# A minibinder against a Sulfitobacter DUF6455 family protein

## The starting design

The starting design is a helical minibinder of 79 residues. Its target is a DUF6455 family protein from Sulfitobacter sediminilitoris, or possibly one domain of it.

Target: MGPSMSEDWIRRFDERMALWRSMRSVTGAELAYGRHSKDVQEDIRKGIITCHECSATRACRLWLADAAQGTPPPFFCPNRERFIRLSEMASVH

Starting binder: QQEEEEEEEERKFLIEELKELLKIFRKFLREAPQKMSEEELREIMRIIARRLVRRALGLPLSEEEIEEILDEVMEALEQ

Here is the predicted structure of the unmutated complex.
Amino acid sequence: MGPSMSEDWIRRFDERMALWRSMRSVTGAELAYGRHSKDVQEDIRKGIITCHECSATRACRLWLADAAQGTPPPFFCPNRERFIRLSEMASVH
Amino acid sequence: QQEEEEEEEERKFLIEELKELLKIFRKFLREAPQKMSEEELREIMRIIARRLVRRALGLPLSEEEIEEILDEVMEALEQ
Repeated sequence: MGPSMSEDWIRRFDERMALWRSMRSVTGAELAYGRHSKDVQEDIRKGIITCHECSATRACRLWLADAAQGTPPPFFCPNRERFIRLSEMASVH
Repeated sequence: QQEEEEEEEERKFLIEELKELLKIFRKFLREAPQKMSEEELREIMRIIARRLVRRALGLPLSEEEIEEILDEVMEALEQ
């Protein structure tokens, strides 16, 4: 029994969201519990869309498998500058 | 009181961000090679909305609020 088209789409969405979360965690781009500025919320929205459209997901998974916590984002990542920006904001805590 | 006002403004802005995300995903789904009915599209959009609310935005919305947002997003014109 193969998955339906909707199941395939949702699986792809879930994979991209998992990569987004993992990259934020590894790169230190998760902000502390609390409120986010409008700029941060906009960056989160744009970052989610960028990961959904990303063509480098295999490289992302392989990089994440070996990355140490606190590692800067890889050069292939289309969200690289966004993760750098968010991690700088998170370090204020 | 100031804290409550900031929470309401953050919530309003997060709802607008959710709407924008949903409009973008609606476009992705309609541009997909395989066509789907409007009913199928809405069902997928509901699942996406729940996941964004719970897993990405941390926005505490009820199911009724999610349905209201979906109604607005699905009726919005694409220009």

All structures here are predicted, and every change in binding is a computer model's judgment of them, with nothing measured.

Binder helix 1 runs along the target helix bearing Q41, R45, I48, I49 and H52, presenting the hydrophobic L21, I24, F25 and F28. Its E6 and E10 pair with target R35, and its E17 with target R45. Binder helix 2 lies across target S6, W9, I10, F13 and M17, and its R51 and R55 both pair with target D14.

Each candidate is built on the current lead, the best design so far, and compared with it. Substitutions are always in the binder.

## The start of helix 1

The first candidate, E6R, reverses the charge of a glutamate paired with target R35. Predicted affinity is about the same, and the substitution is not kept. R6 finds no lasting partner, and binder E10 also lets go of R35, so these peripheral salt bridges appear dispensable.

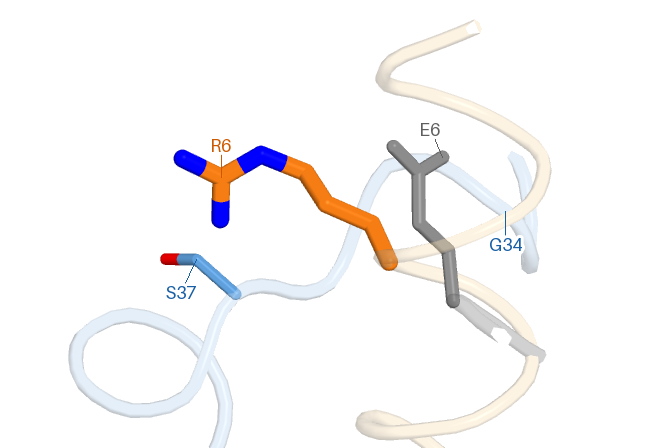
E6R near target G34 and S37, with the old binder overlaid on the new pose, the old side chain gray, the new one orange and target residues blue. In every panel, a dashed line is a polar contact in that particular model; the description keeps to bonds found in a majority of the models.

E7R alters a neighbor with no consistent target contact. The modelled interface holds level, and the starting design remains the current lead. R7 is likewise unengaged. Distant backbone hydrogen bonds to target R21 and R24 appear and binder E10 rests less on target R35, with no net benefit.

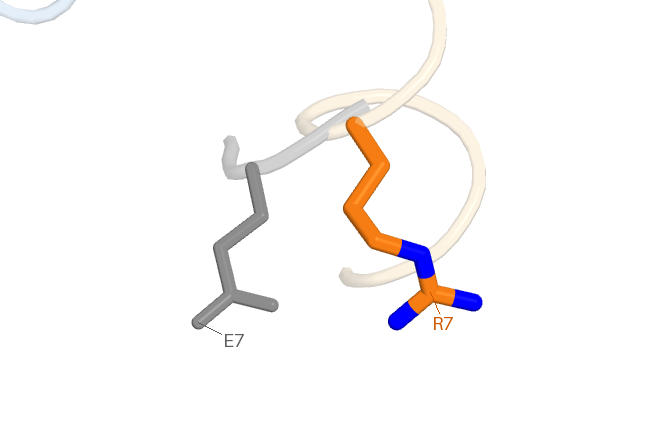
E7R with the old binder overlaid on the new pose and no target residue close enough to draw.

## Helix 2 and the rim of the hydrophobic patch

E16S changes a residue away from the target, while R55N replaces one of the arginines paired with target D14. Together they are expected to enhance affinity greatly, and this candidate becomes the current lead. S16 stays out of contact, N55 lies against target R21, and binder L52 reaches target M17. A neutral side chain may suit the neighborhood of R21 better than another positive charge, though neither substitution is tested alone.

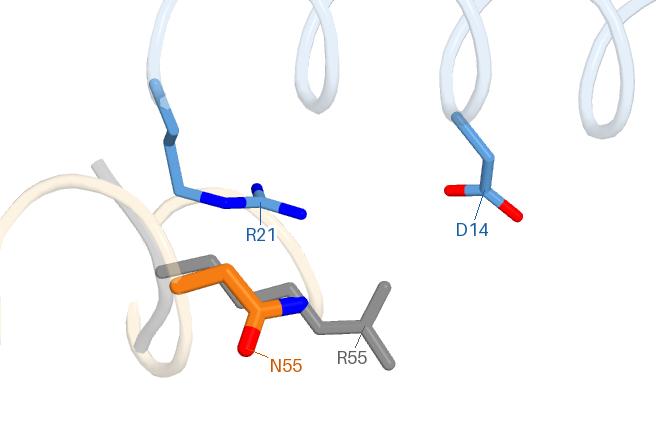
R55N with target D14 and R21.

Next come F28M and R51W. The phenylalanine touches target W9, I49, H52 and E53, and the arginine lies on target F13 while pairing with D14. The modelled interaction gets weaker. M28 no longer reaches W9, and W51 spreads over target F13, M17 and R21 without the salt bridge, while binder L52 loses F13 and M17. The missing charge, crowding by tryptophan or the loss of the ring at 28 could each contribute.

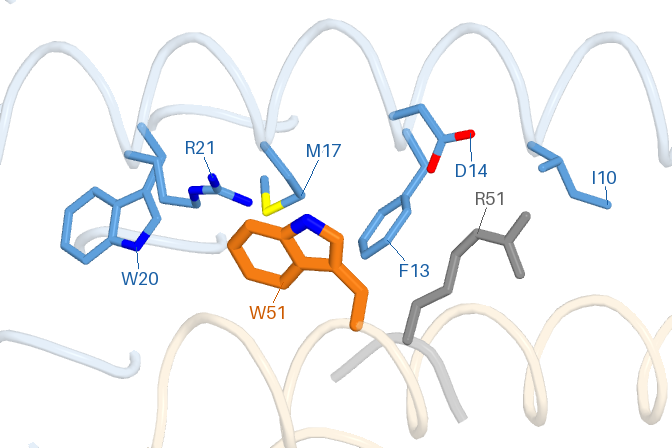
R51W with target F13, D14, M17 and R21 among the surrounding residues.

A32V enlarges a loop residue that grazes target W9. It scores below the current lead. V32 and binder P33 both meet target M5, while binder L52 leaves target M17. The contacts offer no clear explanation, though a branched side chain may fit this loop poorly.

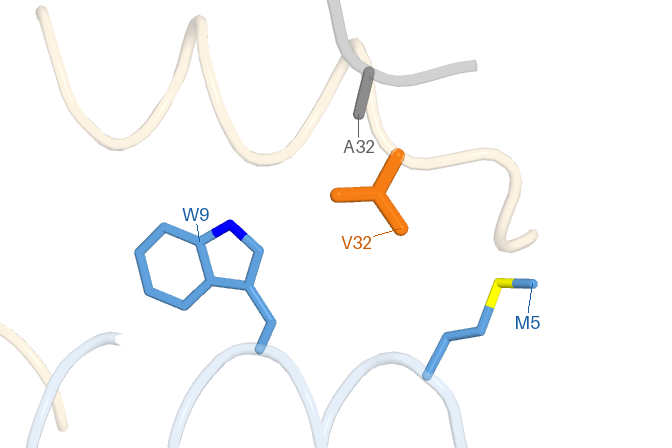
A32V with target M5 and W9.

## The central contacts and the start of helix 2

L21T puts a small polar residue in place of a leucine nestled against target R45, I48 and I49. It is expected to reduce affinity. T21 only brushes R45 and I49, probably because it is too short to cover this hydrophobic surface.

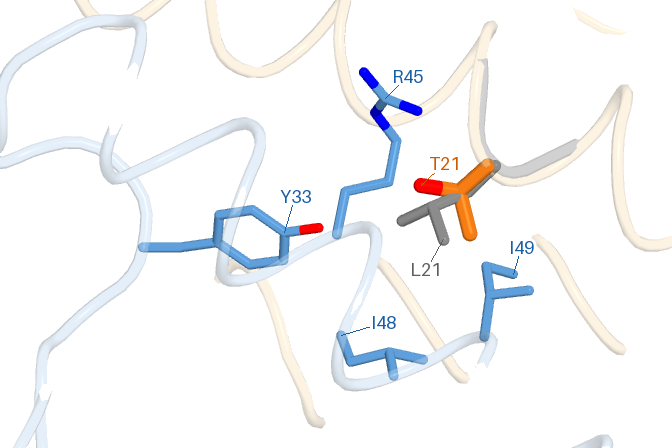
L21T with target Y33, R45, I48 and I49.

E40Y replaces a glutamate just within reach of target G2, and R51L removes the arginine that touches target F13 and D14. The modelled interface deteriorates sharply. Y40 hydrogen-bonds to target S6, and L51 still touches F13 and D14 but cannot form the salt bridge. Binder L21 and F25 also slip off target I49. The lost charge pair is a plausible cause, but the tyrosine may share responsibility.

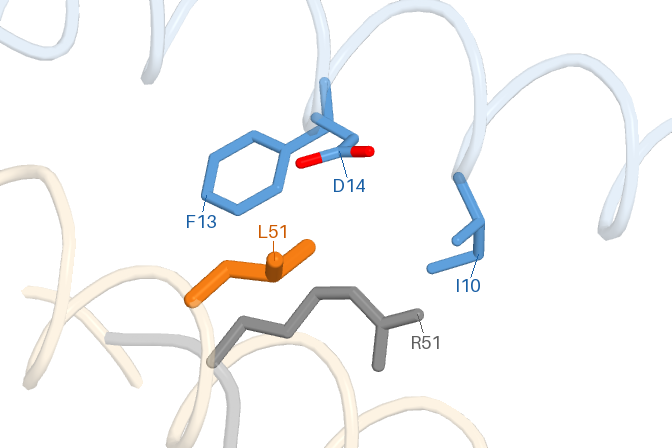
R51L with target I10, F13 and D14.

L52I swaps in an isomer of the leucine resting on target F13 and M17. The candidate scores far below the current lead. I52 keeps F13 and loses M17. Branching next to the backbone may fit badly here, although so small a contact change hardly explains the size of the drop.

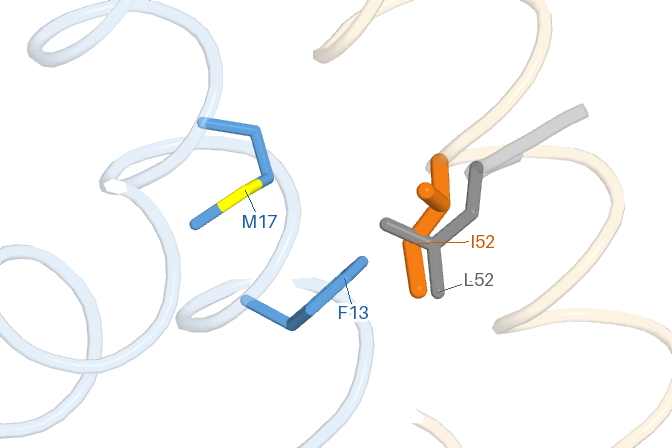
L52I with target F13 and M17.

E20D and E40Q alter glutamates that skim target R45 and G2, respectively. This pair weakens the modelled interaction. D20 still skims R45, and Q40 lightly touches target M5, so the contacts leave the result unexplained.

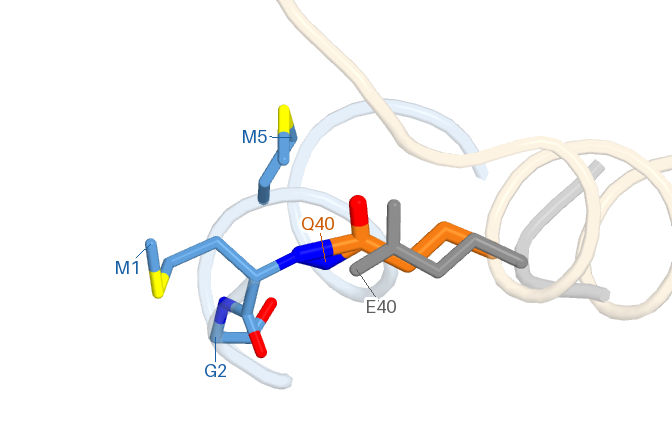
E40Q with target M1, G2 and M5.

## Helix 1 along the target's K38 to E53 helix

E17R reverses the charge paired with target R45, and I24V trims a side chain resting on target I49. A large reduction in affinity is expected. R17 gains a salt bridge to target E42 but sits close to the positive R45. V24 retains I49, while binder F25 loses it. Repulsion and thinner packing may both matter.

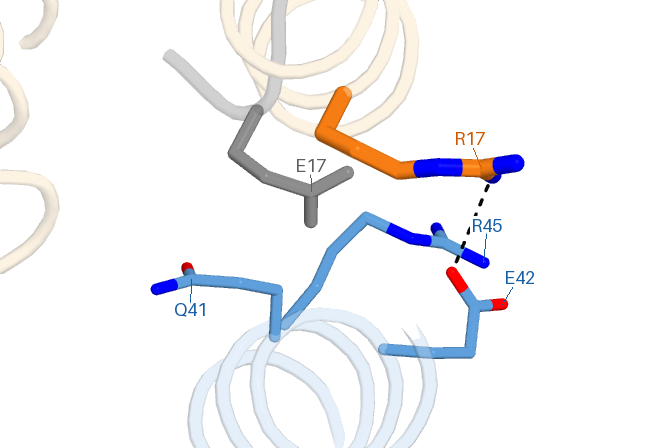
E17R with target Q41, E42 and R45.

L21Q makes the leucine on target R45, I48 and I49 polar, and A56V enlarges an alanine at the fringe of target M17 and I48. The modelled interaction gets much weaker. V56 reaches I48, but Q21 keeps only R45. Given the result for L21T, uncovering the two target isoleucines is the likelier cause.

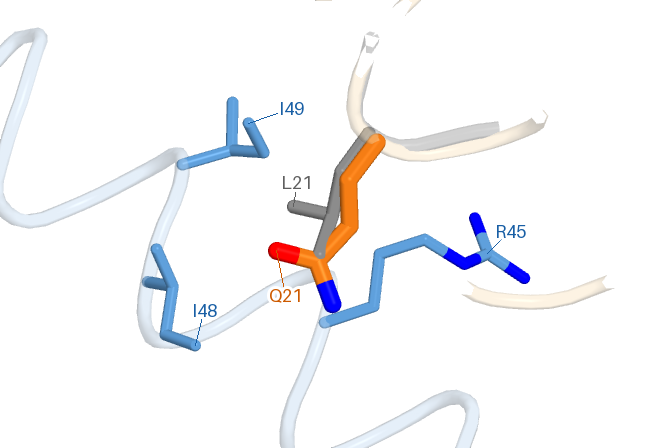
L21Q with target R45, I48 and I49.

E17D shortens the acid paired with target R45. The candidate scores below the current lead. D17 keeps the salt bridge and lies against R45, while binder L52 loses target M17. Charge alone seems insufficient, and glutamate's extra reach may allow a more comfortable pairing.

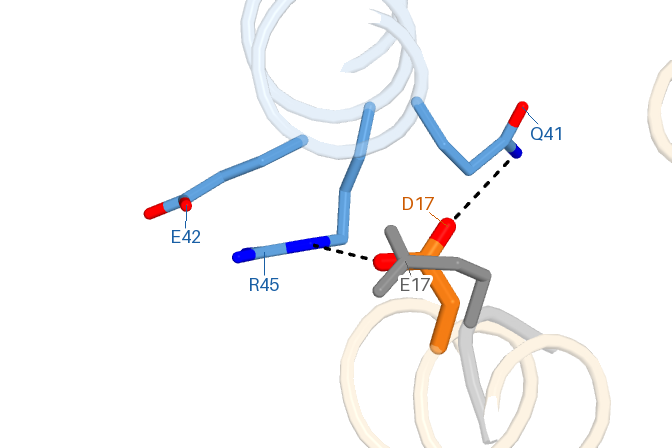
E17D with target Q41, E42 and R45.

F13L removes a binder ring lying along target K38 and Q41, and L70I alters a helix 3 residue outside the interface. The modelled interface deteriorates. L13 only grazes K38 and I70 remains out of contact, while binder E10 gains a hydrogen bond to target H36. The ring probably covers these long polar side chains better, though an effect of L70I on the fold cannot be excluded.

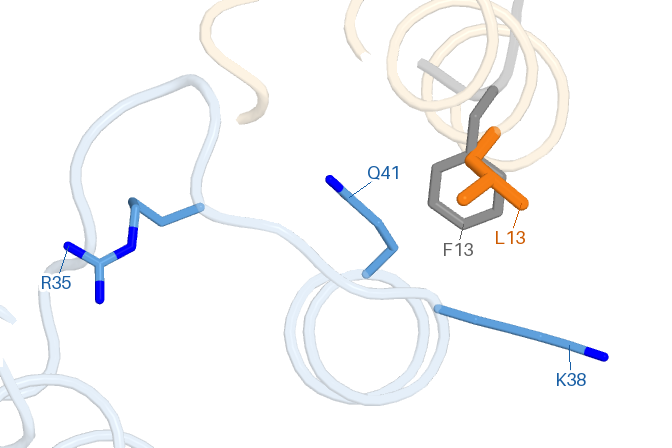
F13L with target R35, K38 and Q41.

L21A cuts the leucine on target R45, I48 and I49 back to a methyl group. This is expected to reduce affinity substantially. A21 touches only R45, and binder L52 picks up target I48. As with threonine and glutamine, the likely problem is too little hydrophobic bulk against the isoleucines.

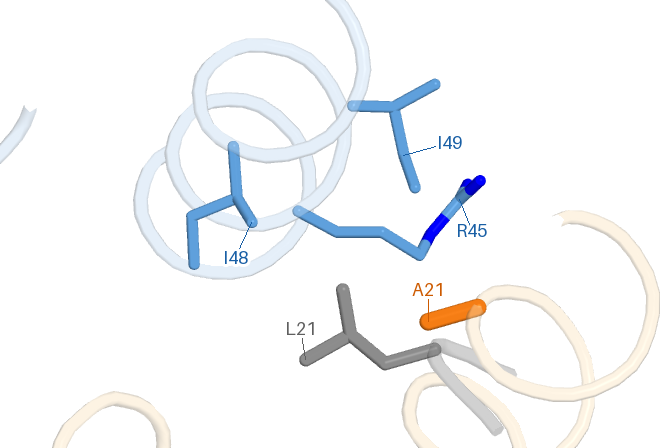
L21A with target R45, I48 and I49.

F28S removes the ring that meets target W9, I49, H52 and E53, while M36I changes a loop residue glancing off W9. The modelled interaction gets weaker. I36 settles against target M5, but S28 has no lasting contact. Losing the broad aromatic surface is the probable cause, although the pair is not separated.

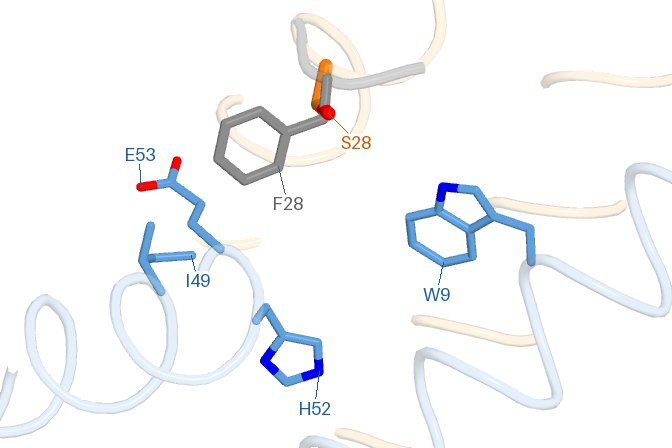
F28S with target W9, I49, H52 and E53.

## The end of helix 2 and the following loop

A56I enlarges the alanine that lightly touches target M17 and I48. The modelled interface improves, and this candidate becomes the current lead. I56 fits against target M17, R21 and I48, apparently filling space that alanine leaves open. Binder L14 also reaches target G34. The gain comes even though binder L52 gives up M17 and binder E17 approaches the like-charged target E42.

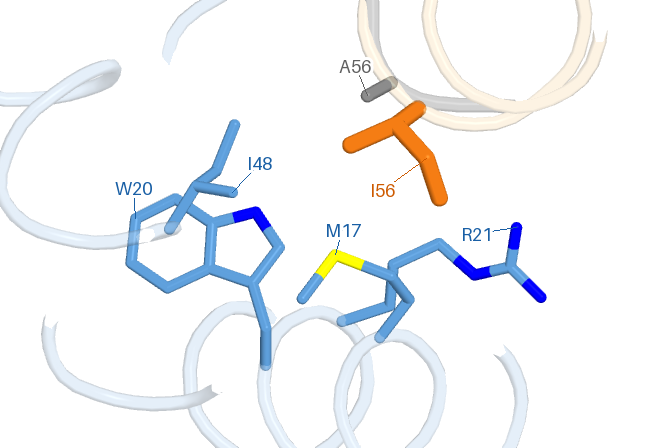
A56I with target M17, W20, R21 and I48.

I24V shortens the residue on target I49, and G58I adds a side chain to a loop position without target contact. The pair scores below the current lead. V24 keeps I49 and I58 finds no partner, while binder L14 loses target Y33 and G34 and binder F25 loses target W9. Replacing a flexible glycine may distort the loop, but I24V could also contribute.

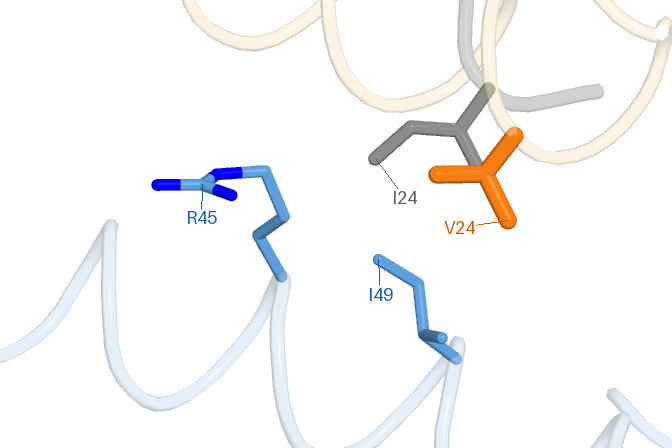
I24V with target R45 and I49.

## The final interface

The best design carries E16S, R55N and A56I. It scores far above the starting design, and its interface is predicted with confidence.

Final binder: QQEEEEEEEERKFLISELKELLKIFRKFLREAPQKMSEEELREIMRIIARRLVRNILGLPLSEEEIEEILDEVMEALEQ

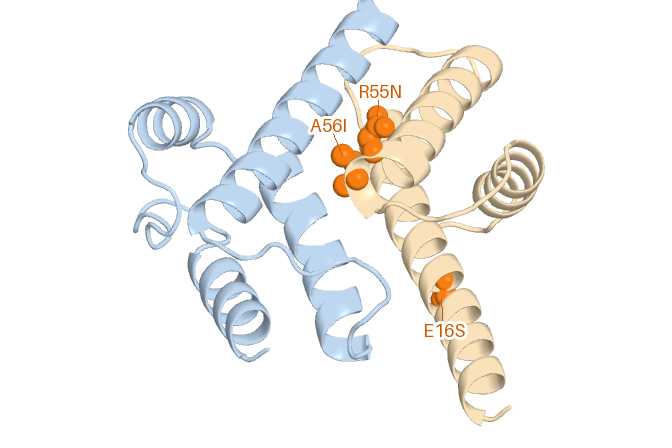
The final complex, with the target pale blue, the binder pale orange and the side chains that differ from the start as orange spheres.

## What the target wants

The predictions favor close hydrophobic coverage of target W9, F13, M17, I48 and I49. Single substitutions support leucine at binder positions 21 and 52, and isoleucine over alanine at 56. Binder F25 and I48 also lie on this patch but are untested. Paired substitutions suggest keeping the binder's aromatic F13 and F28, along with I24.

Around the patch, the predictions favor glutamate at binder 17 facing target R45 and, less certainly, arginine at 51 facing target D14. Neutral asparagine at 55 fits beside target R21, though its benefit is seen only together with serine at 16. Binder positions 6 and 7 tolerate charge reversal.

The predictions disfavor small or polar residues at binder 21, a shortened or reversed charge at 17, isoleucine at 52 and valine at 32. New contacts near the target's N terminus, at M5 or S6, bring no predicted gain in any candidate that places a substituted side chain there.